Our target is the protein SprT from Vibrio atlanticus: MSYTPQQHRVNKKLGECLAIANQHFSREFPCPTVTYKLRGKAAGKAYLQLNEIKLNQVLFSENEDAFINEVVPHELAHLITHQVFGRVRPHGNEWKYVMEKVFNVPARTTHSLEITSVQGKTFEYRCDCTTYPLSIRRHNKVIRNQSTYRCQQCQQTLAFTGLQLS

Our starting binder is this nanobody: EVQLVESGGGLVQPGGSLRLSCAASGFDIFAYPMSWVRQAPGKGLEWIGRIDFGPILEYNPSLESLVTISRDNSKNTLYLQMNSLRAEDTATYYCARDNLKGPKSNRLDGLDVWGQGTTVTVSS

This is the structural model for those sequences.
């Protein structure tokens, strides 16, 4: 399995944050599964029972530094908090402790990229192997005949399905 | 020092194919979006396409059927495969690195590092 450059940045940041948490709590936390298929307006979401982080690929493509510096630690903190403290309020004192005292990151419940996600309608496109959500910016380029998009895996040109996803 | 060097240009007959290479040094090619751009004699710059971080490629619709962009991260090299070439495809072809600072609607403004170009001549 090969990772894109932005996925490598996520993996590196996760490793750094995990190393800090491991040292702080004197235990080895399992490395979470990361996927990039989260839809809608949210930048990321932590799935506590699965030890999984889902990231919004469209927002990530447009906000790479904010994802690395803010979203990744935010979601990992939810996983660490669950594994250390059990069932607690999602953005309670325990989560804030992990963010501020363990990761040394401000414990903000909103992300700087939230404004972008509110503006980010997405549209379903497909190739022979899968579907992709395209941002309104990319969708408009297709509609205006300014760009076409091709799946890197199967090399087929993406076609709008007619469905708006958000 | 950051540098891009194109190669693979030359004379090709109409209907022929050619693969251009763009070797990068001083930075990792997978860490930046990359574009191919061309300039026909006496004409302005024409954007060909762009490969970025995600799983899809973006192309100029007028050129999509002629071209395929790829990269080999292990060789730090970007490629442009061109097929069914015509006389109007005669141009100097450049690869360029995107610094992510330009307006998203103008794909030429964000290109901060350019190669010197390689010339393709399509002629019988």

The site centers on a target strand, T148 to C151, along which the nanobody's CDR2 loop makes backbone hydrogen bonds. Binder I56 rests against target Y132, L134, Y149 and L158, while binder D52, E58 and E64 form salt bridges with target R138, K141 and R150, respectively.

Numbering runs sequentially along each chain, with no antibody scheme, and every substitution is in the binder. All structures and outcomes are computed rather than measured, reflecting how a structure prediction model rates each interface. The starting nanobody is our first working design.

## D52Y and P55H

Our first mutant, D52Y with P55H, ranks far worse. Originally, D52 pairs with target R138, while P55 leans on target Y132 and bonds to the backbone of target Q152. The mutant cannot be placed reliably, so we can't say what replaces those contacts or which substitution is responsible.

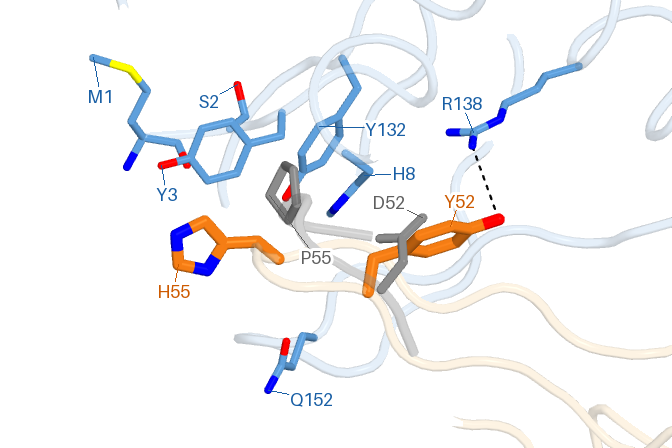
P55H and D52Y near target Y132, R138 and Q152, with the old binder overlaid on the new pose, old side chains gray, new ones orange and target residues blue. These views use one predicted model apiece and draw its polar contacts as dashes; some don't hold up in repeat predictions, and the text doesn't count them.

## F30S, F53L and K104G

Together, F30S, F53L and K104G leave the ranking about the same. Leucine keeps phenylalanine's contacts with target Q6 and E64 and adds target R9. Position 30 only grazes the target, and 104 makes no lasting contact either way. We stay with the start.

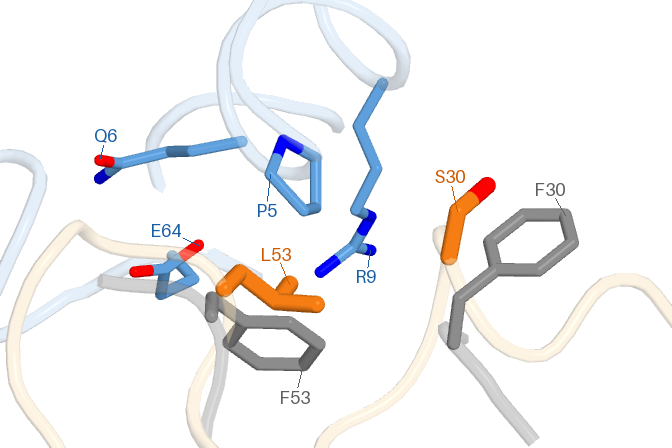
F53L and F30S beside target P5, Q6, R9 and E64.

## F53K and K104D

F53K with K104D is predicted to strengthen binding greatly. The pose shifts, position 53 lets go of target Q6 and E64, and D104 in CDR3 meets target R137. An acid may suit this basic helix better than lysine does, but we can't separate the substitutions. Both enter the working design.

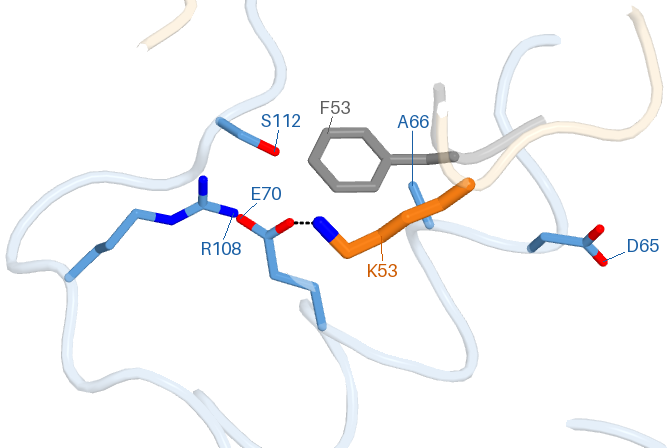
F53K, with target D65, A66, E70, R108 and S112.

## D28T, K53I and G102D

The combination of D28T, K53I and G102D is expected to hurt. D102 gains a salt bridge to target R137, and I53 finds hydrophobic partners in target F85 and Y97. However, the binder moves and D52 loses its bridge to target R138, which may outweigh those gains.

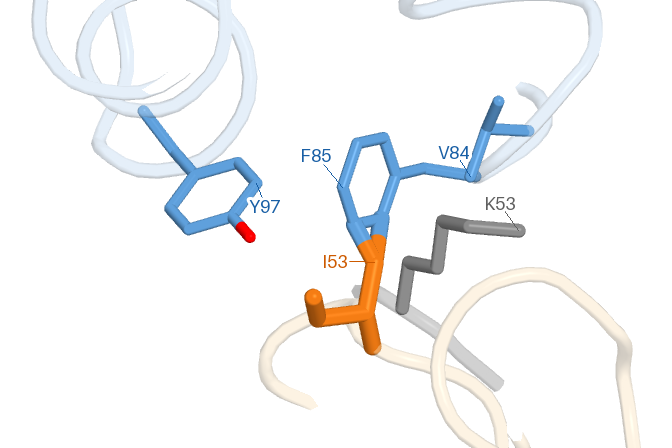
K53I beside target V84, F85 and Y97.

## L57T and D104Y

With L57T and D104Y, predicted binding hardly changes. Threonine keeps the backbone bond to target R150 and hydrogen-bonds to target Q152, where leucine simply rested. Position 104 leaves target R137, hinting that this contact is dispensable or compensated for. Neither substitution is kept.

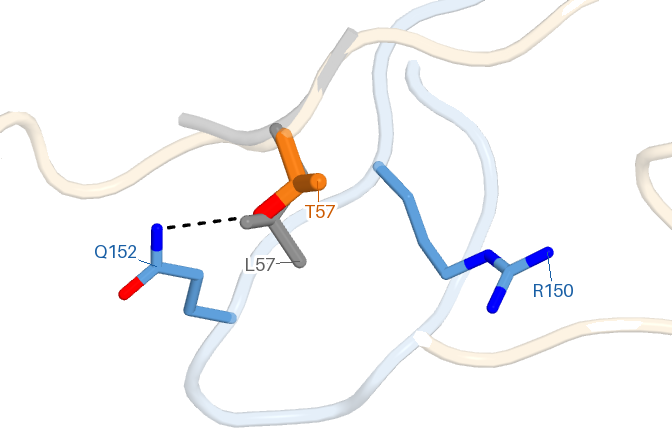
L57T beside target R150 and Q152.

## I51S, L57Q and E58M

Next come I51S, L57Q and E58M, predicted to impair binding severely. Position 51 had little contact to lose, and Q57 preserves leucine's contacts. Methionine still lies against target S147 and Y149, but gives up glutamate's hydrogen bonds to them and its bridge to target K141. Binder D52 and E64 lose their bridges too, so lost charge pairing is a plausible cause.

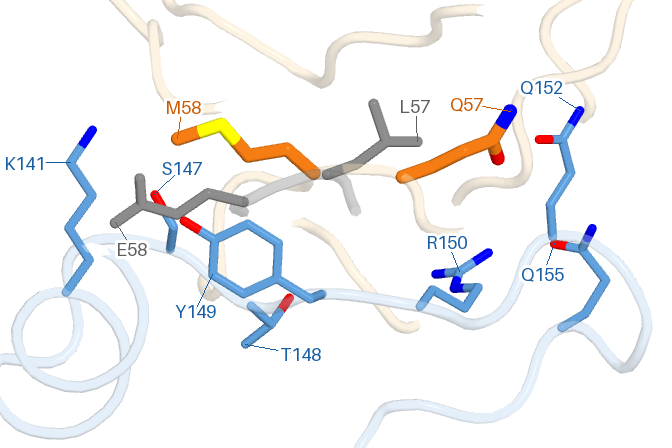
E58M and L57Q among target K141, S147, Y149, R150 and Q152.

## A31G, K53I and L57I

The mutant carrying A31G, K53I and L57I ranks worse. I57 behaves like leucine, G31 brushes target P90, and I53 settles against target H91 and T109. Again the pose shifts and D52 separates from target R138, suggesting that the new contacts are a poor trade.

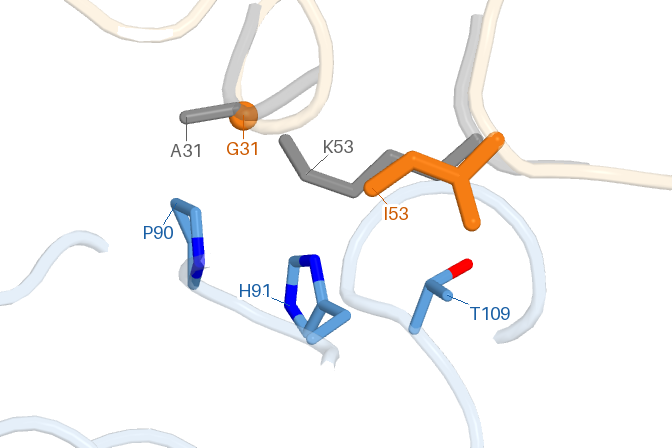
K53I and A31G near target P90, H91 and T109.

## A31Y and L100N

A31Y plus L100N makes little difference to the ranking. The tyrosine reaches target R9, while position 100 still has no stable partner. Binder I56 slips off target L134, so gains and losses may cancel. The working design stands.

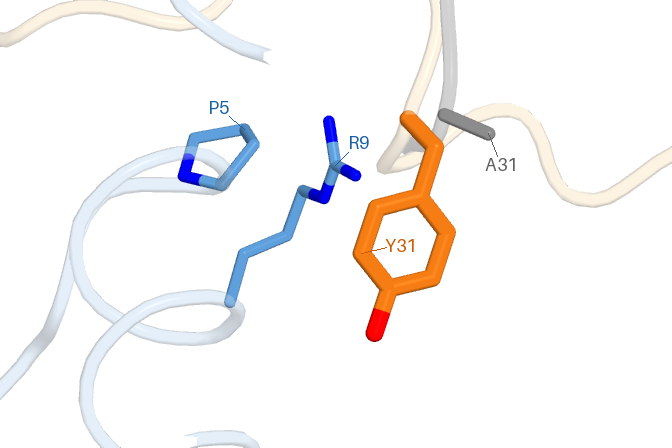
A31Y near target P5 and R9.

## D28M and G54R

D28M and G54R are expected to hurt badly. M28 meets target P106, and R54 stretches along target S61 to E64, forming a salt bridge with that glutamate. Meanwhile, P55 loses target Y132 and Q152, and I56 loses target L134. A long side chain in place of glycine may pull this part of CDR2 out of position.

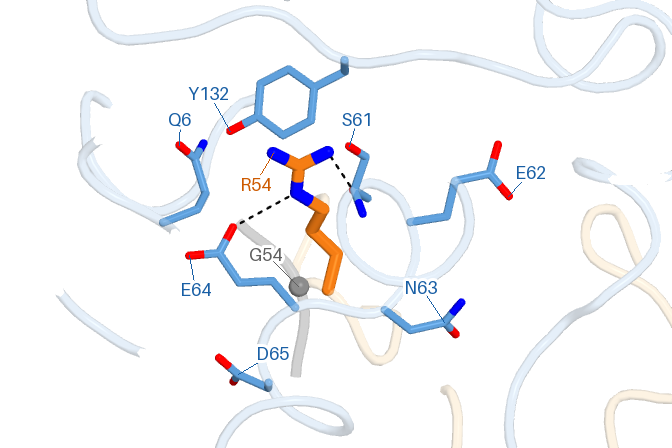
G54R beside target S61 to D65 and Y132.

## F30P, A31E and P55F

Combining F30P, A31E and P55F is predicted to weaken binding. P30 touches target P5, and E31 skims target R9. F55 keeps proline's contacts and adds target T4, Q57 and S61, but I56 loses target L134. That also happened in the neutral A31Y and L100N mutant, so the contacts don't clearly explain the drop.

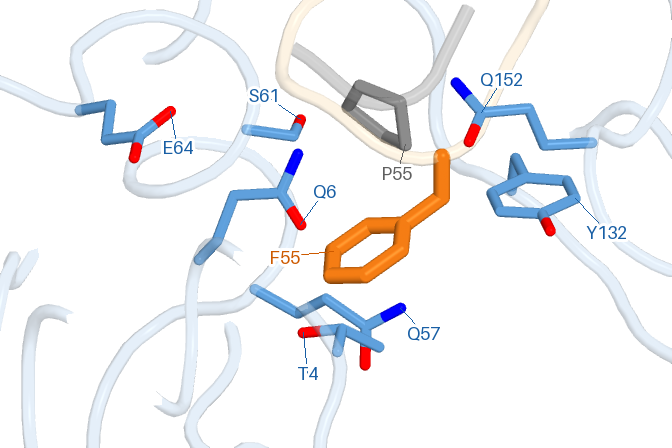
P55F among target T4, Q57, S61, Y132 and Q152.

## Y32E

On its own, Y32E ranks better and joins the working design. Neither side chain holds a contact with the target, so this CDR1 substitution presumably acts indirectly, perhaps through its charge near a basic site. In the shifted pose, K53 bonds to the backbone of target Q6, and D104 touches target K141.

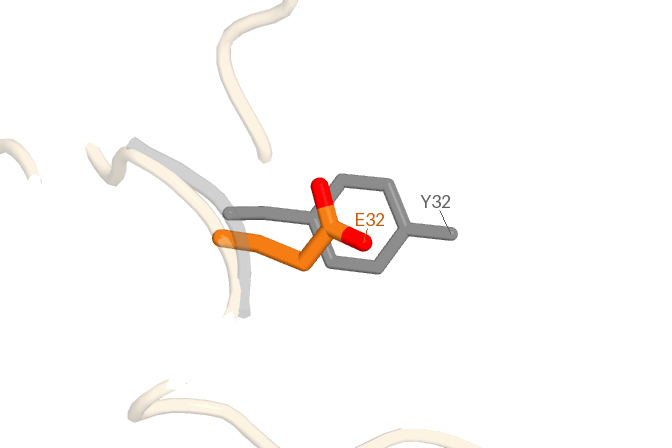
Y32E, with no target residue near enough to draw.

## F30Y and K53Y

F30Y paired with K53Y is predicted to impair binding. Y30 hydrogen-bonds to target H8 but leaves target T4 and P5. In the working design, K53 has a salt bridge with target E64; tyrosine trades it for contacts with target R9, D65, I68 and N69. Losing that charge pair may contribute.

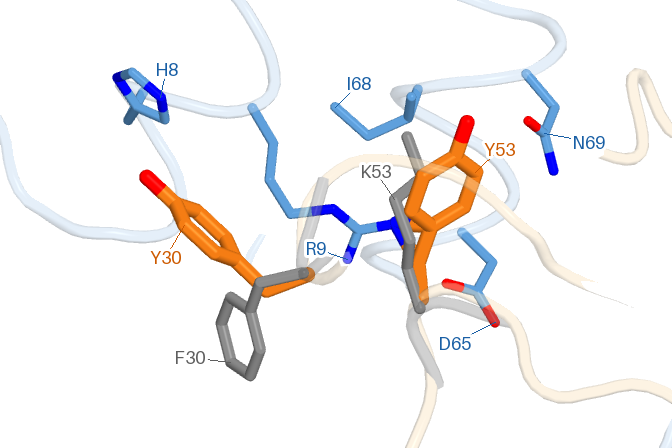
K53Y and F30Y near target H8, R9, D65, I68 and N69.

## R107T

The single substitution R107T ranks worse. Arginine reaches from CDR3 to hydrogen-bond with target S147 and the backbone of target Q146, and the shorter threonine does neither. The pose also shifts, taking F30 off target T4, P5 and H8, so the cost need not come from those bonds.

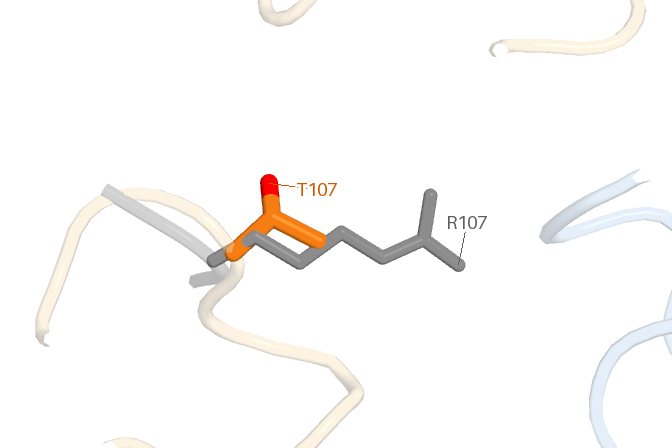
R107T, with no target residue close enough to show.

## I56L, L57T and R107G

Taken together, I56L, L57T and R107G are expected to help slightly, and we carry all three forward. L56 retains target Y132, Y149 and L158, though not L134 or R138. T57 and the backbones of G54 and L56 now hydrogen-bond to target Q152. Glycine at 107 loses the same contacts that threonine did, so the added CDR2 bonds may be compensating.

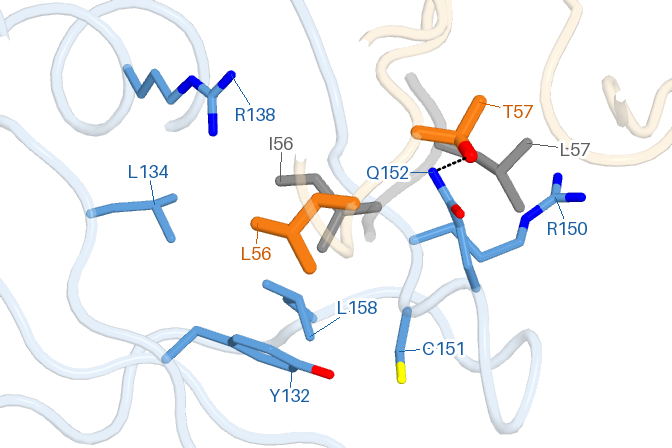
I56L and L57T among target Y132, L134, R150, Q152 and L158.

## E32Y, L56I and T57I

Predicted binding weakens with E32Y, L56I and T57I. Y32 bonds to target R89 and I56 regains target L134, but positions 54, 56 and 57 lose their hydrogen bonds to target Q152. Isoleucine has no hydroxyl to offer. This mutant also undoes the favorable Y32E, so either loss could matter.

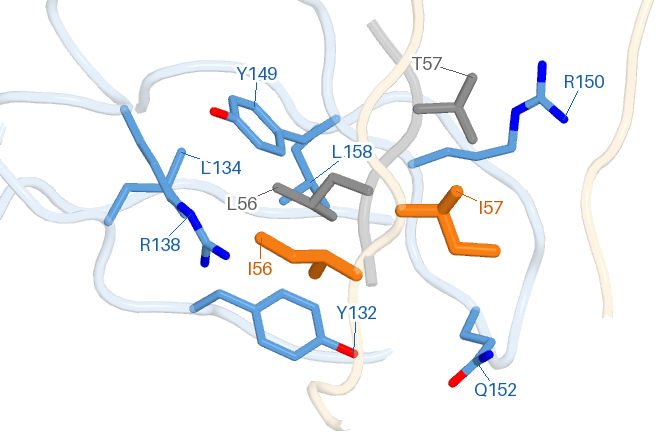
L56I and T57I among target Y132, L134, Y149, R150 and Q152.

## D52E, D104G and N106S

The D52E, D104G and N106S mutant ranks worse. Positions 104 and 106 have little or no contact before or after. E52 keeps the bridge to target R138 and gains a backbone bond to target Q152, while T57 loses its bond there. The longer acid may nudge the loop, though its effect isn't isolated.

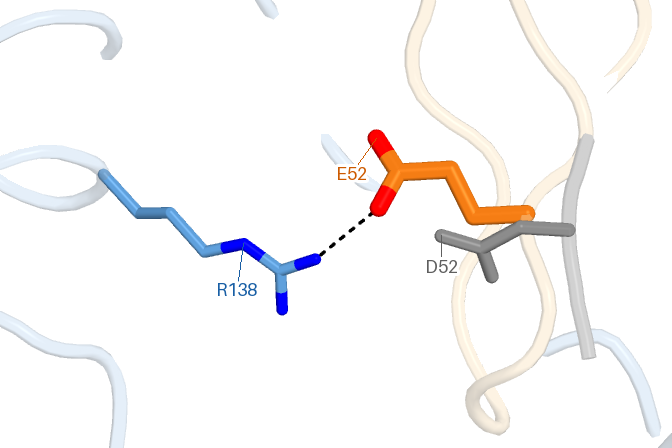
D52E beside target R138.

## What this target wants

The best design carries Y32E, F53K, I56L, L57T, K104D and R107G. It ranks far better than the start, with a confidently predicted interface.

Here is its sequence: EVQLVESGGGLVQPGGSLRLSCAASGFDIFAEPMSWVRQAPGKGLEWIGRIDKGPLTEYNPSLESLVTISRDNSKNTLYLQMNSLRAEDTATYYCARDNLKGPDSNGLDGLDVWGQGTTVTVSS

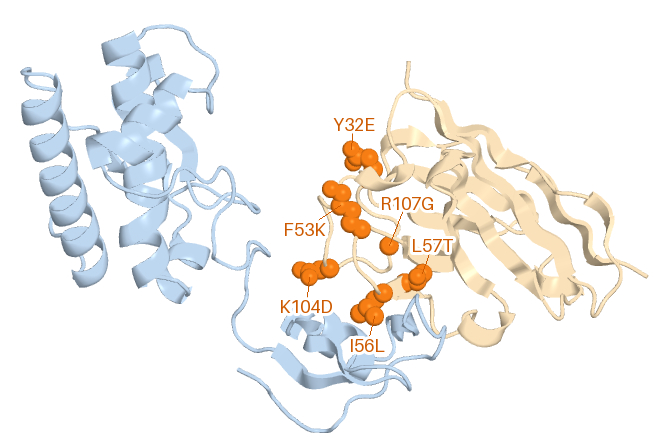
The final complex, with the target pale blue, the binder pale orange and side chains that differ from the start as orange spheres.

The predictions favor an interface carried by CDR2 and the neighboring framework. The backbones of binder P55, T57 and Y59 pair with target Q152, R150 and T148. Binder P61 covers target N145 to T148, and binder E64, V67 and T68 hydrogen-bond to target R150.

Within that core, they favor aspartate at 52 and glutamate at 58, facing target R138 and K141, then glycine and proline at 54 and 55, and an aliphatic side chain at 56. Threonine at 57 suits target Q152, although leucine also serves. Outside it, glutamate at 32 and the K53 and D104 pair are favored despite lacking stable contacts in the final model.

They argue against bulky replacements at 52, 54 and 55 and against removing the CDR2 acids, though that evidence comes from combined substitutions. Above all, they suggest avoiding peripheral contacts that come at the expense of CDR2's salt bridges and hydrogen bonds.